Reading a nanobody interface on UPF0235 protein DD637_06395

A phenylalanine with its backbone open to hydrogen bonding marked the site on this target, UPF0235 protein DD637_06395 from the PVC group. Valines flanked it along a strand, with charged residues farther out. All structures and changes in binding described here came from computation, not experiment.

Target sequence: MADWLAETPEGVVVAVKARPRSSRAGLDGFFDGAVKVRVRCAPVDGKANKELVETLADAFGLPKSAVVFVSGETSKTKRLLLRGVSAARVRSVVGC

Starting nanobody: QVQLVESGGGLVQPGGSLRLSCAASGFALSTRDTYWVRQAPGKGPEWLSHMNPSGSTKKYTDSVKGRFTISRDNAKNTLYLQMNSLKPDDTAVYYCVALDEGDILRLYWGQGTQVTVSS

Structure prediction before any mutation:
């Protein structure tokens, strides 16, 4: 069913699993149908979600305004739209 | 408070046309990126179209190019999807979606309107 990656007319939606309270921020491979992303912040008051946005933007070379929550802000699996990138670019960065 | 309300769905025969409307309140559509997304039974969401805030850029997924047109009436604060040459595969719930502003960028979704294309 729903893949970790869905193309849109202006970018790509990716499934992400965040690991809060990590010692380093960054992409951490692919796991269980989602891109694994480490963030340093605790999952409190949306701080982990803000760091997740920043981490994804940095990893894909995008401004923060190109990273948009689609669903799952309070869930283990989150979906975010990466605006202005191709599916090929996303697969290359993630290593798939 | 942001609200998006779709209307204009229904039952139509193959080859027919429908125009979907999405009335927005609580913000001006001319200030937001907007999208049409559909979801057919048993499938994941399919992102059909995007329009930027000024309306100068409109994009479509390949499956609907040449058949569907996104447009907007700023005076009525309403987004439209004109759907022509409808096929059974176009059967789905259609959602109006707008980019929401805030500390974290999010999407606002309407409730959806059912389109059924069947003989």
């Amino acid at each position: 069913m729903a893949d970790w990656l869905a193309e849109t007319p202006e970018g790509v939606v990716v499934a992400v699993k965040a690991r809060p309270r990590s010692s380093r921020a960054g992409l951490d491979g692919f796991f269980d149908g989602a891109v694994k992303v480490r963030v340093r912040c605790a999952p409190v008051d949306g701080k982990a979600n803000k760091e997740l946005v920043e981490t994804l933007a940095d990893a894909f070379g995008l401004p923060k305004s190109a990273v948009v929550f689609v669903s799952g802000e309070t869930s283990k699996t989150k979906r975010l739209l990466l605006r202005g990138v191709s599916a090929a670019r996303v697969r290359s960065v993630v290593g798939c | 408070q942001v609200q998006l309300v779709e209307s204009g769905g229904g039952l139509v025969q193959p080859g027919g046309s429908l125009r979907l409307s999405c009335a927005a309140s609580g913000f001006a559509l001319s200030t937001r990126d907007t999208y049409w997304v559909r979801q057919a039974p048993g499938k994941g969401p399919e992102w059909l179209s995007h329009m930027n805030p000024s309306g100068s850029t409109k994009k479509y997924t390949d499956s609907v190019k040449g058949r569907f047109t996104i447009s907007r009436d700023n005076a009525k604060n309403t987004l439209y999807l004109q759907m022509n040459s409808l096929k059974p595969d176009d059967t789905a719930v259609y959602y109006c979606v707008a980019l929401d502003e805030g500390d974290i960028l999010r999407l606002y979704w309407g409730q959806g309107t059912q389109v059924t294309v069947s003989s």

Numbering runs sequentially along each chain, without an antibody scheme. The nanobody's CDR3 loop lay along target V68, F69 and V70, its framework W47 touched target T8, V13 and V70, and CDR1 and CDR2 faced target P9, E10 and R83. Every replacement was in the nanobody, and each variant was compared with the baseline, the best design up to that point.

The first variant, L107I, altered a leucine that touched target V68 and V70 and formed a backbone hydrogen bond with F69. Predicted affinity decreased sharply, and no reliable pose emerged. Isoleucine branches closer to the backbone, which may have disturbed the fit against the strand.

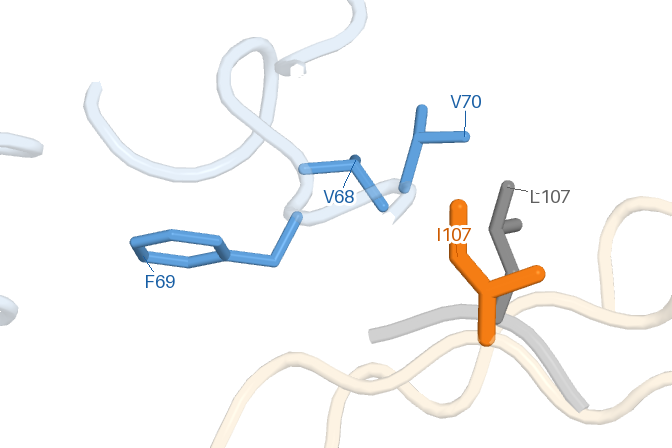
L107I overlaid on the baseline pose near target V68, F69 and V70, with the old side chain gray, the new one orange and target residues blue. In every panel, a dashed line is a polar contact in that particular model; a bond that most other predictions lack is treated as absent in the text.

D33A, D103T, L105K and L107G came together. The aspartates had formed salt bridges with target R83 and K50 respectively, while both leucines had lain against the strand. A large decrease in predicted affinity followed, with no dependable pose. Charge pairing and hydrophobic cover were removed at once, so the blame could not be divided.

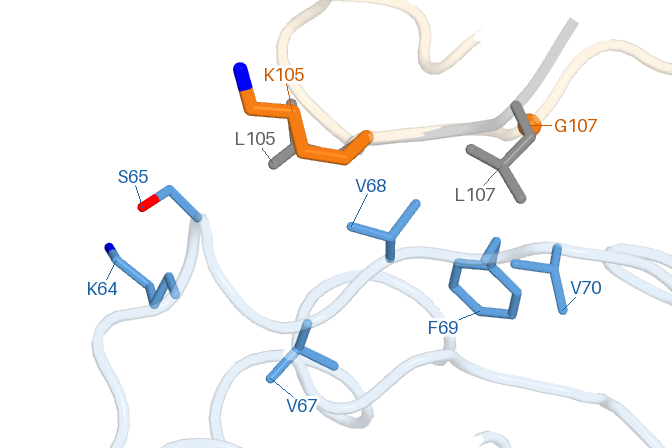
L105K and L107G beside target S65, V68, F69 and V70.

Y35E replaced a tyrosine that hydrogen-bonded to target E10 and rested against both it and L81. Predicted affinity decreased steeply, and the complex could not be modelled with confidence. A carboxylate here would probably repel target E10 and cover L81 poorly.

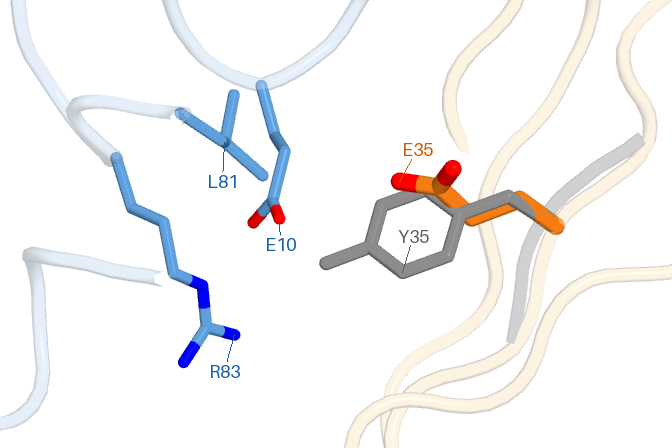
Y35E overlaid on the baseline pose near target E10, L81 and R83.

The next variant combined T57S, L99I, E101D and L105P. T57 and E101 had no steady contacts, L99 touched target V68, and L105 touched target S65 and V68. Predicted affinity was essentially unchanged. I99 also reached target R83, while P105 let go of S65, and Y35 lay less closely against target E10. Gains and losses may have cancelled.

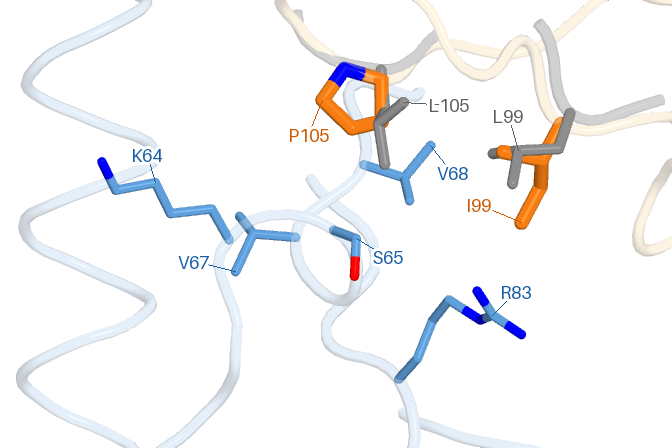
L105P and L99I near target S65, V68 and R83.

L105P was then made alone, at the leucine that touched target S65 and V68 and bonded to the F69 backbone. Predicted affinity increased, and this became the baseline. Proline kept the target V68 contact and the backbone bond, and L99 now reached target R83. The ring may have steadied the loop, and its lack of an amide hydrogen implies that the bond used its carbonyl.

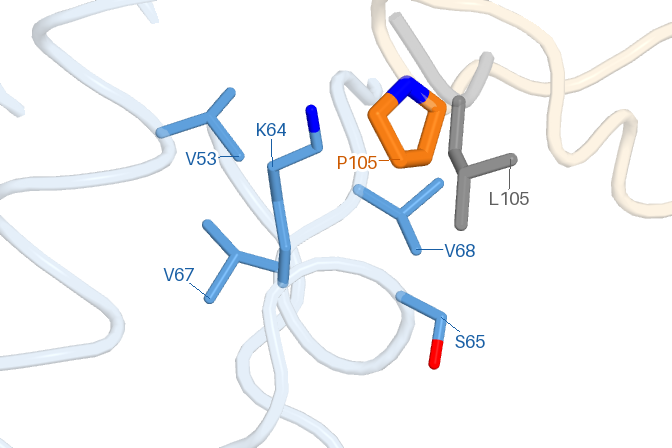
L105P beside target S65, V67 and V68.

T57S, L99M, D103E and P105N followed. T57 had no steady contact, L99 touched target V68 and R83, D103 paired with target K50, and P105 touched target V68. Predicted affinity increased again, and all four were carried forward. N105 added a hydrogen bond to the target S65 backbone, M99 kept the leucine's contacts, and E103 lay against target K50 while retaining the salt bridge. I104 shifted from target N49 to V53. The new hydrogen bond was a plausible contributor, but no replacement was isolated.

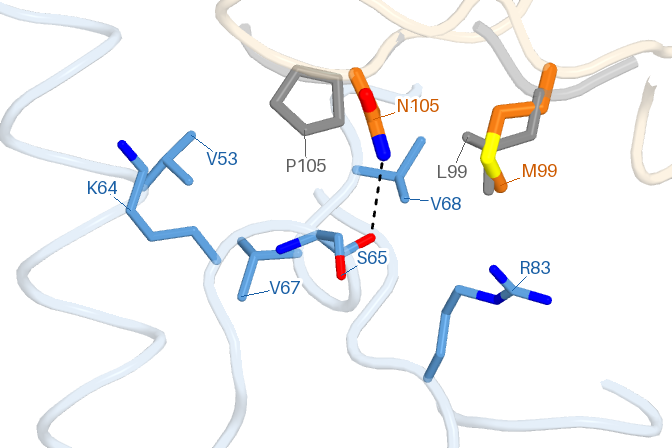
P105N and L99M near target S65, V68 and R83.

I104V shortened a side chain nestled among target K50, V53 and F69. Predicted affinity held steady. Valine reached the same residues, suggesting that the extra carbon was dispensable.

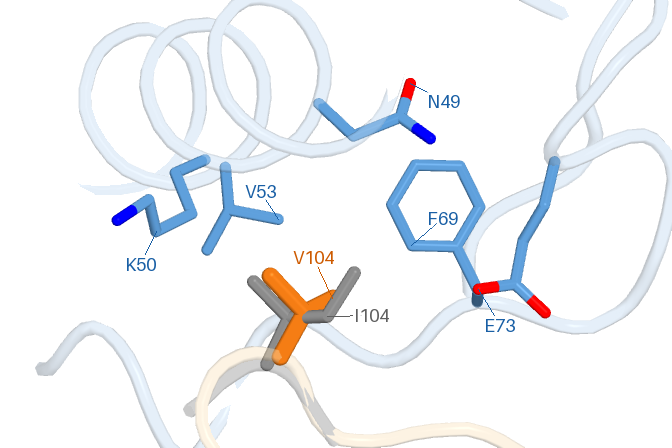
I104V among target K50, V53 and F69.

E103I replaced the glutamate paired with target K50, and predicted affinity hardly moved. Isoleucine still touched that lysine, without a salt bridge. Exposed charge pairs often contribute little, because water competes for both partners.

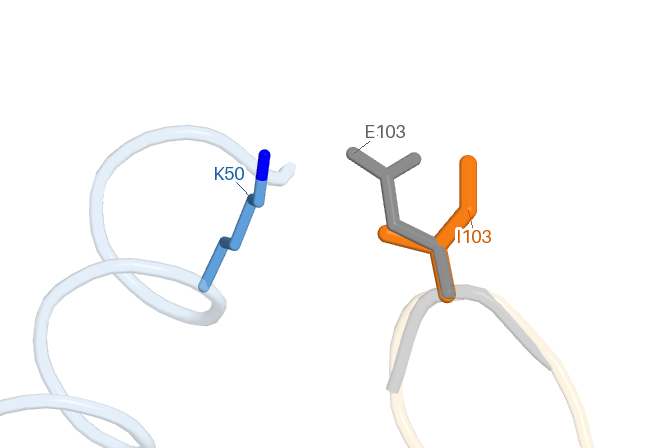
E103I beside target K50.

Another variant carried D33T, Y35K, K59R and R106Y. The original residues had engaged, in order, target R83, E10 with L81, P9 and E73. Predicted affinity decreased greatly. T33 lost its contact, R59 only grazed target P9, and Y106 touched target F69 and E73 without a salt bridge. K35 paired with target E10 but left L81, and this new charge pair apparently could not offset the combined losses.

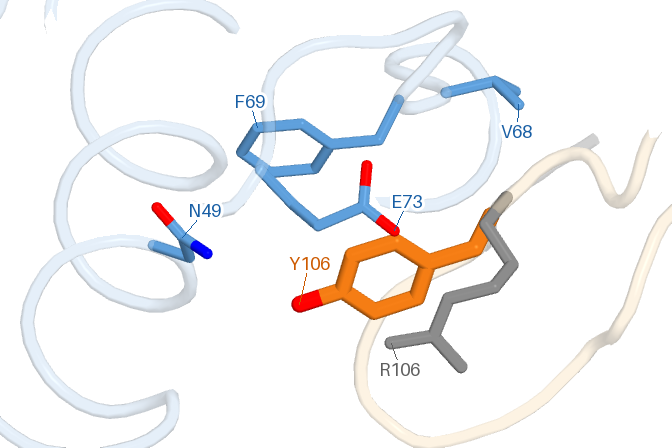
R106Y near target F69 and E73.

I104A, N105Y, R106V and L107I rewrote the stretch that met target V53, S65, V68 to V70 and E73. The decrease in predicted affinity was large, and no trustworthy pose remained. L107I had done similar harm alone in the starting design, so little could be inferred about the others.

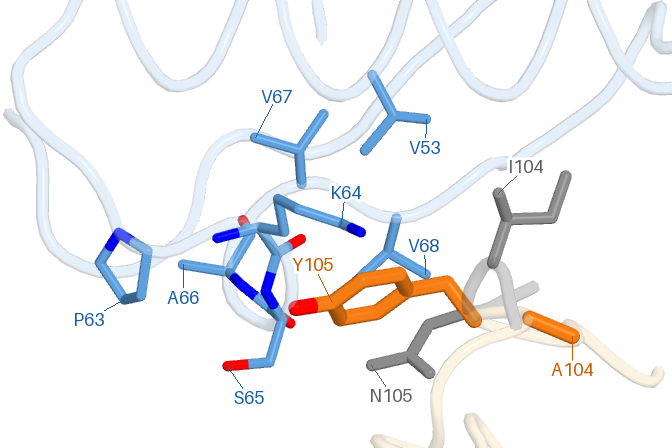
N105Y and I104A overlaid on the baseline pose near target V53, S65 and V68.

A28S, M99L, E103P and N105G changed a residue without steady contacts and those meeting target V68 and R83, K50, and S65 and V68, respectively. Predicted affinity decreased. L99 kept its contacts, P103 left target K50, and G105 retained only the backbone bond to target F69. Losing the asparagine's contacts may have mattered, though proline and glycine could also have reshaped the loop.

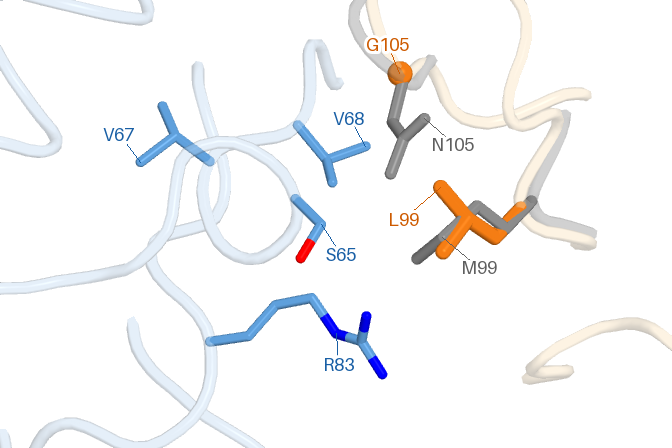
N105G and M99L near target S65, V68 and R83.

M99D put an acid in place of the methionine lying against target V68 and R83. Predicted affinity decreased heavily, leaving no credible pose. Despite the nearby arginine, burying a charge against valine was probably too costly.

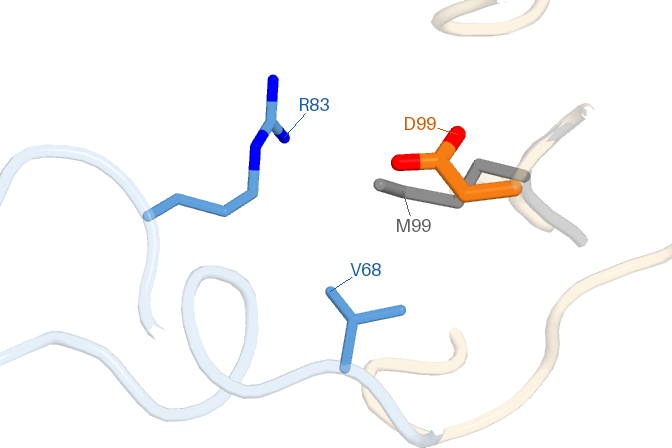
M99D overlaid on the baseline pose near target V68 and R83.

D33E, H50S, E103D and N105L altered the nanobody's contacts with target R83, E10, K50 and S65, respectively. There was a large decrease in predicted affinity. E33 lost its salt bridge yet stayed near the like charge of target E10, D103 lost its partner, and L105 could not hydrogen-bond to target S65. S50 bonded to target E10, but Y35 lost its own bond there and its contact with target L81. Since D103 and L105 had served in the starting design, disruption around target E10 was a reasonable suspect.

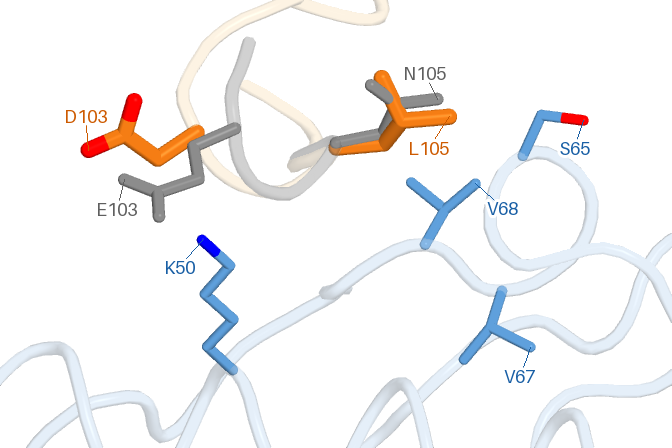
N105L and E103D near target K50, S65 and V68.

M99R brought a positive charge to the position touching target V68 and R83. Predicted affinity decreased sharply. The arginine still reached target V68 but sat close to R83, where repulsion was likely. Together with M99D, this suggested a preference for an uncharged side chain.

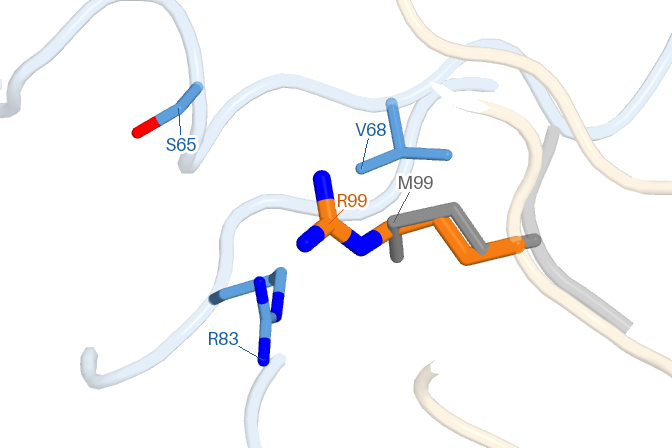
M99R near target V68 and R83.

H50E, K59S, M99Y and N105Y replaced residues touching, in order, target E10, P9, V68 with R83, and S65 with V68. Predicted affinity decreased by a wide margin, and the pose became uncertain. An acid beside target E10 or crowding by the tyrosines could each have been responsible.

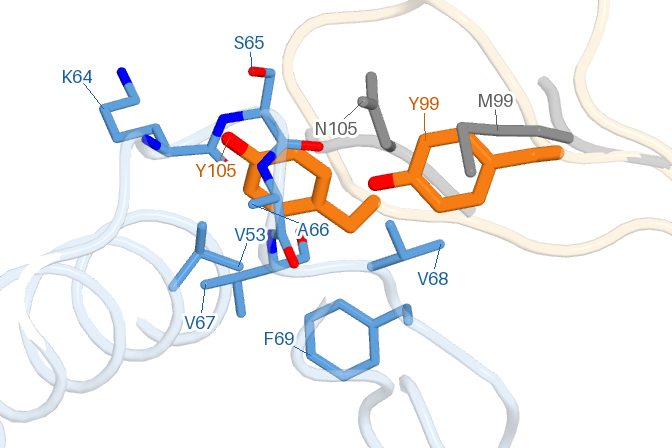
N105Y and M99Y overlaid on the baseline pose near target S65, V68 and F69.

I104L moved the branch in the side chain touching target K50, V53 and F69. No appreciable change in predicted affinity resulted. Leucine traded target F69 for N49, so this patch seemed to accept several aliphatic shapes.

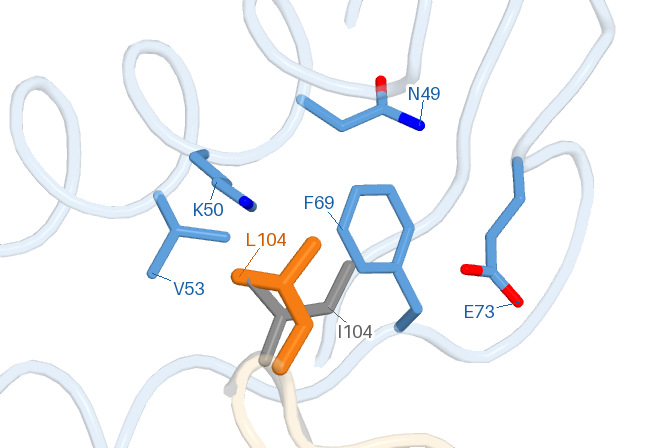
I104L among target N49, K50, V53 and F69.

Y35G removed the ring that met target E10 and L81. Predicted affinity decreased, though less severely than with Y35E. Glycine made no steady contact, while nanobody H50 gained a hydrogen bond to target E10. An empty space was apparently easier to accommodate than a like charge.

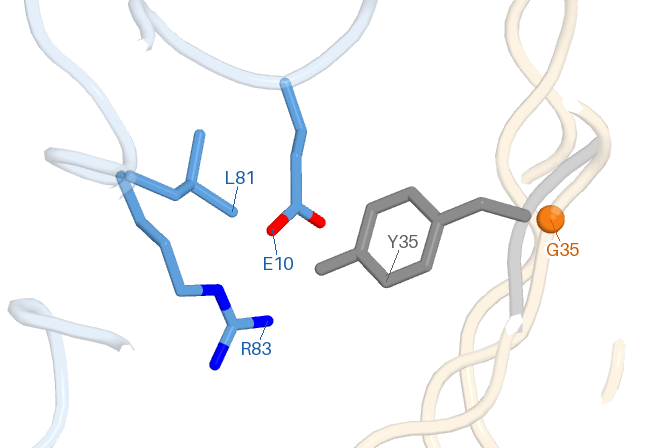
Y35G near target E10, L81 and R83.

D100M changed a CDR3 residue with no steady target contact. Predicted affinity increased, and the variant became the baseline. Methionine made no steady contact either, so the contacts did not explain the gain.

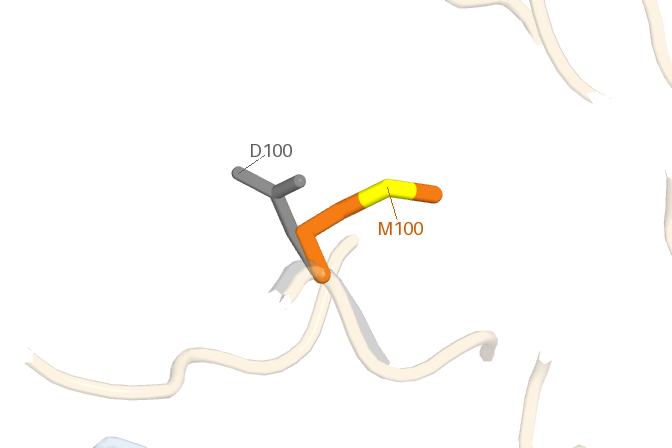
D100M, with no target residue close enough to be drawn.

L107W enlarged the leucine lying against target V68 and V70. Predicted affinity decreased greatly. Tryptophan kept those contacts and the backbone bond and reached target L81, but Y35 lost L81 and M99 lost target R83. The larger ring seemed to gain its contact by displacing its neighbours.

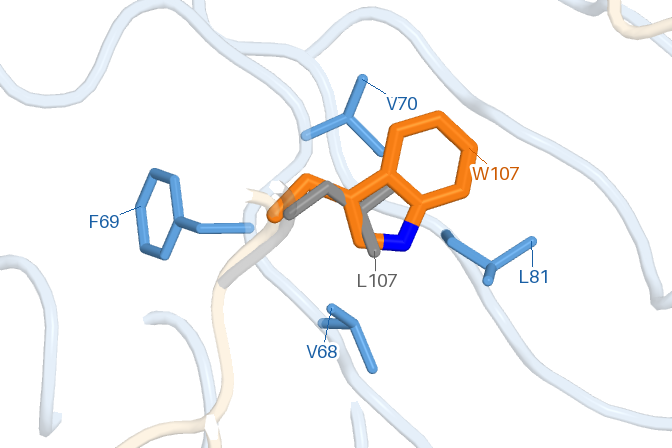
L107W near target V68, F69, V70 and L81.

The best design was therefore the D100M variant, which also carried T57S, L99M, D103E and L105N relative to the start. Its predicted affinity was far higher than the starting design's, and its interface was modelled with confidence. There, framework W109 also touched target V70 and hydrogen-bonded to its backbone, while E103 showed no steady contact.

Final nanobody: QVQLVESGGGLVQPGGSLRLSCAASGFALSTRDTYWVRQAPGKGPEWLSHMNPSGSSKKYTDSVKGRFTISRDNAKNTLYLQMNSLKPDDTAVYYCVAMMEGEINRLYWGQGTQVTVSS

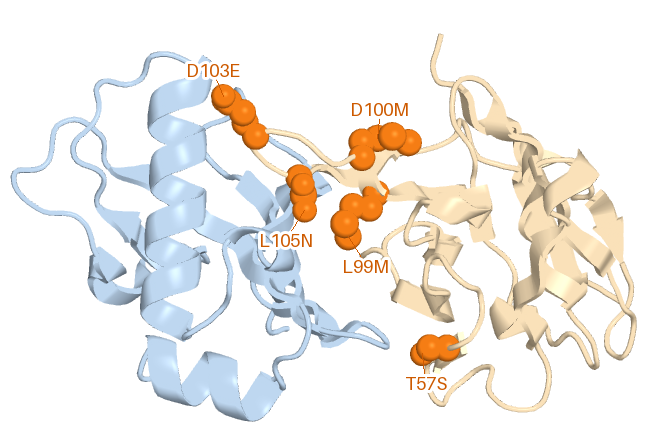
The final complex, with the target pale blue, the nanobody pale orange and side chains that differ from the start as orange spheres.

Overall, the predictions favored a binder that paired with the backbone of target F69 through positions 105 and 107 and covered V68 and V70 with well-fitted hydrophobic side chains. On the nanobody, that meant leucine at 107, a nonpolar residue such as methionine at 99, and tyrosine at 35 spanning target E10 and L81. Asparagine at 105, bonded to the target S65 backbone, featured in the best designs, as did the unexplained methionine at 100. Position 104 accepted isoleucine, valine or leucine, and 103 did not need its charge. Nanobody W47 was never varied, and the salt bridges from D33 to target R83 and R106 to target E73 were never tested alone. The predictions argued against either charge at 99, an acid or glycine at 35, and extra bulk or branching near the backbone at 107.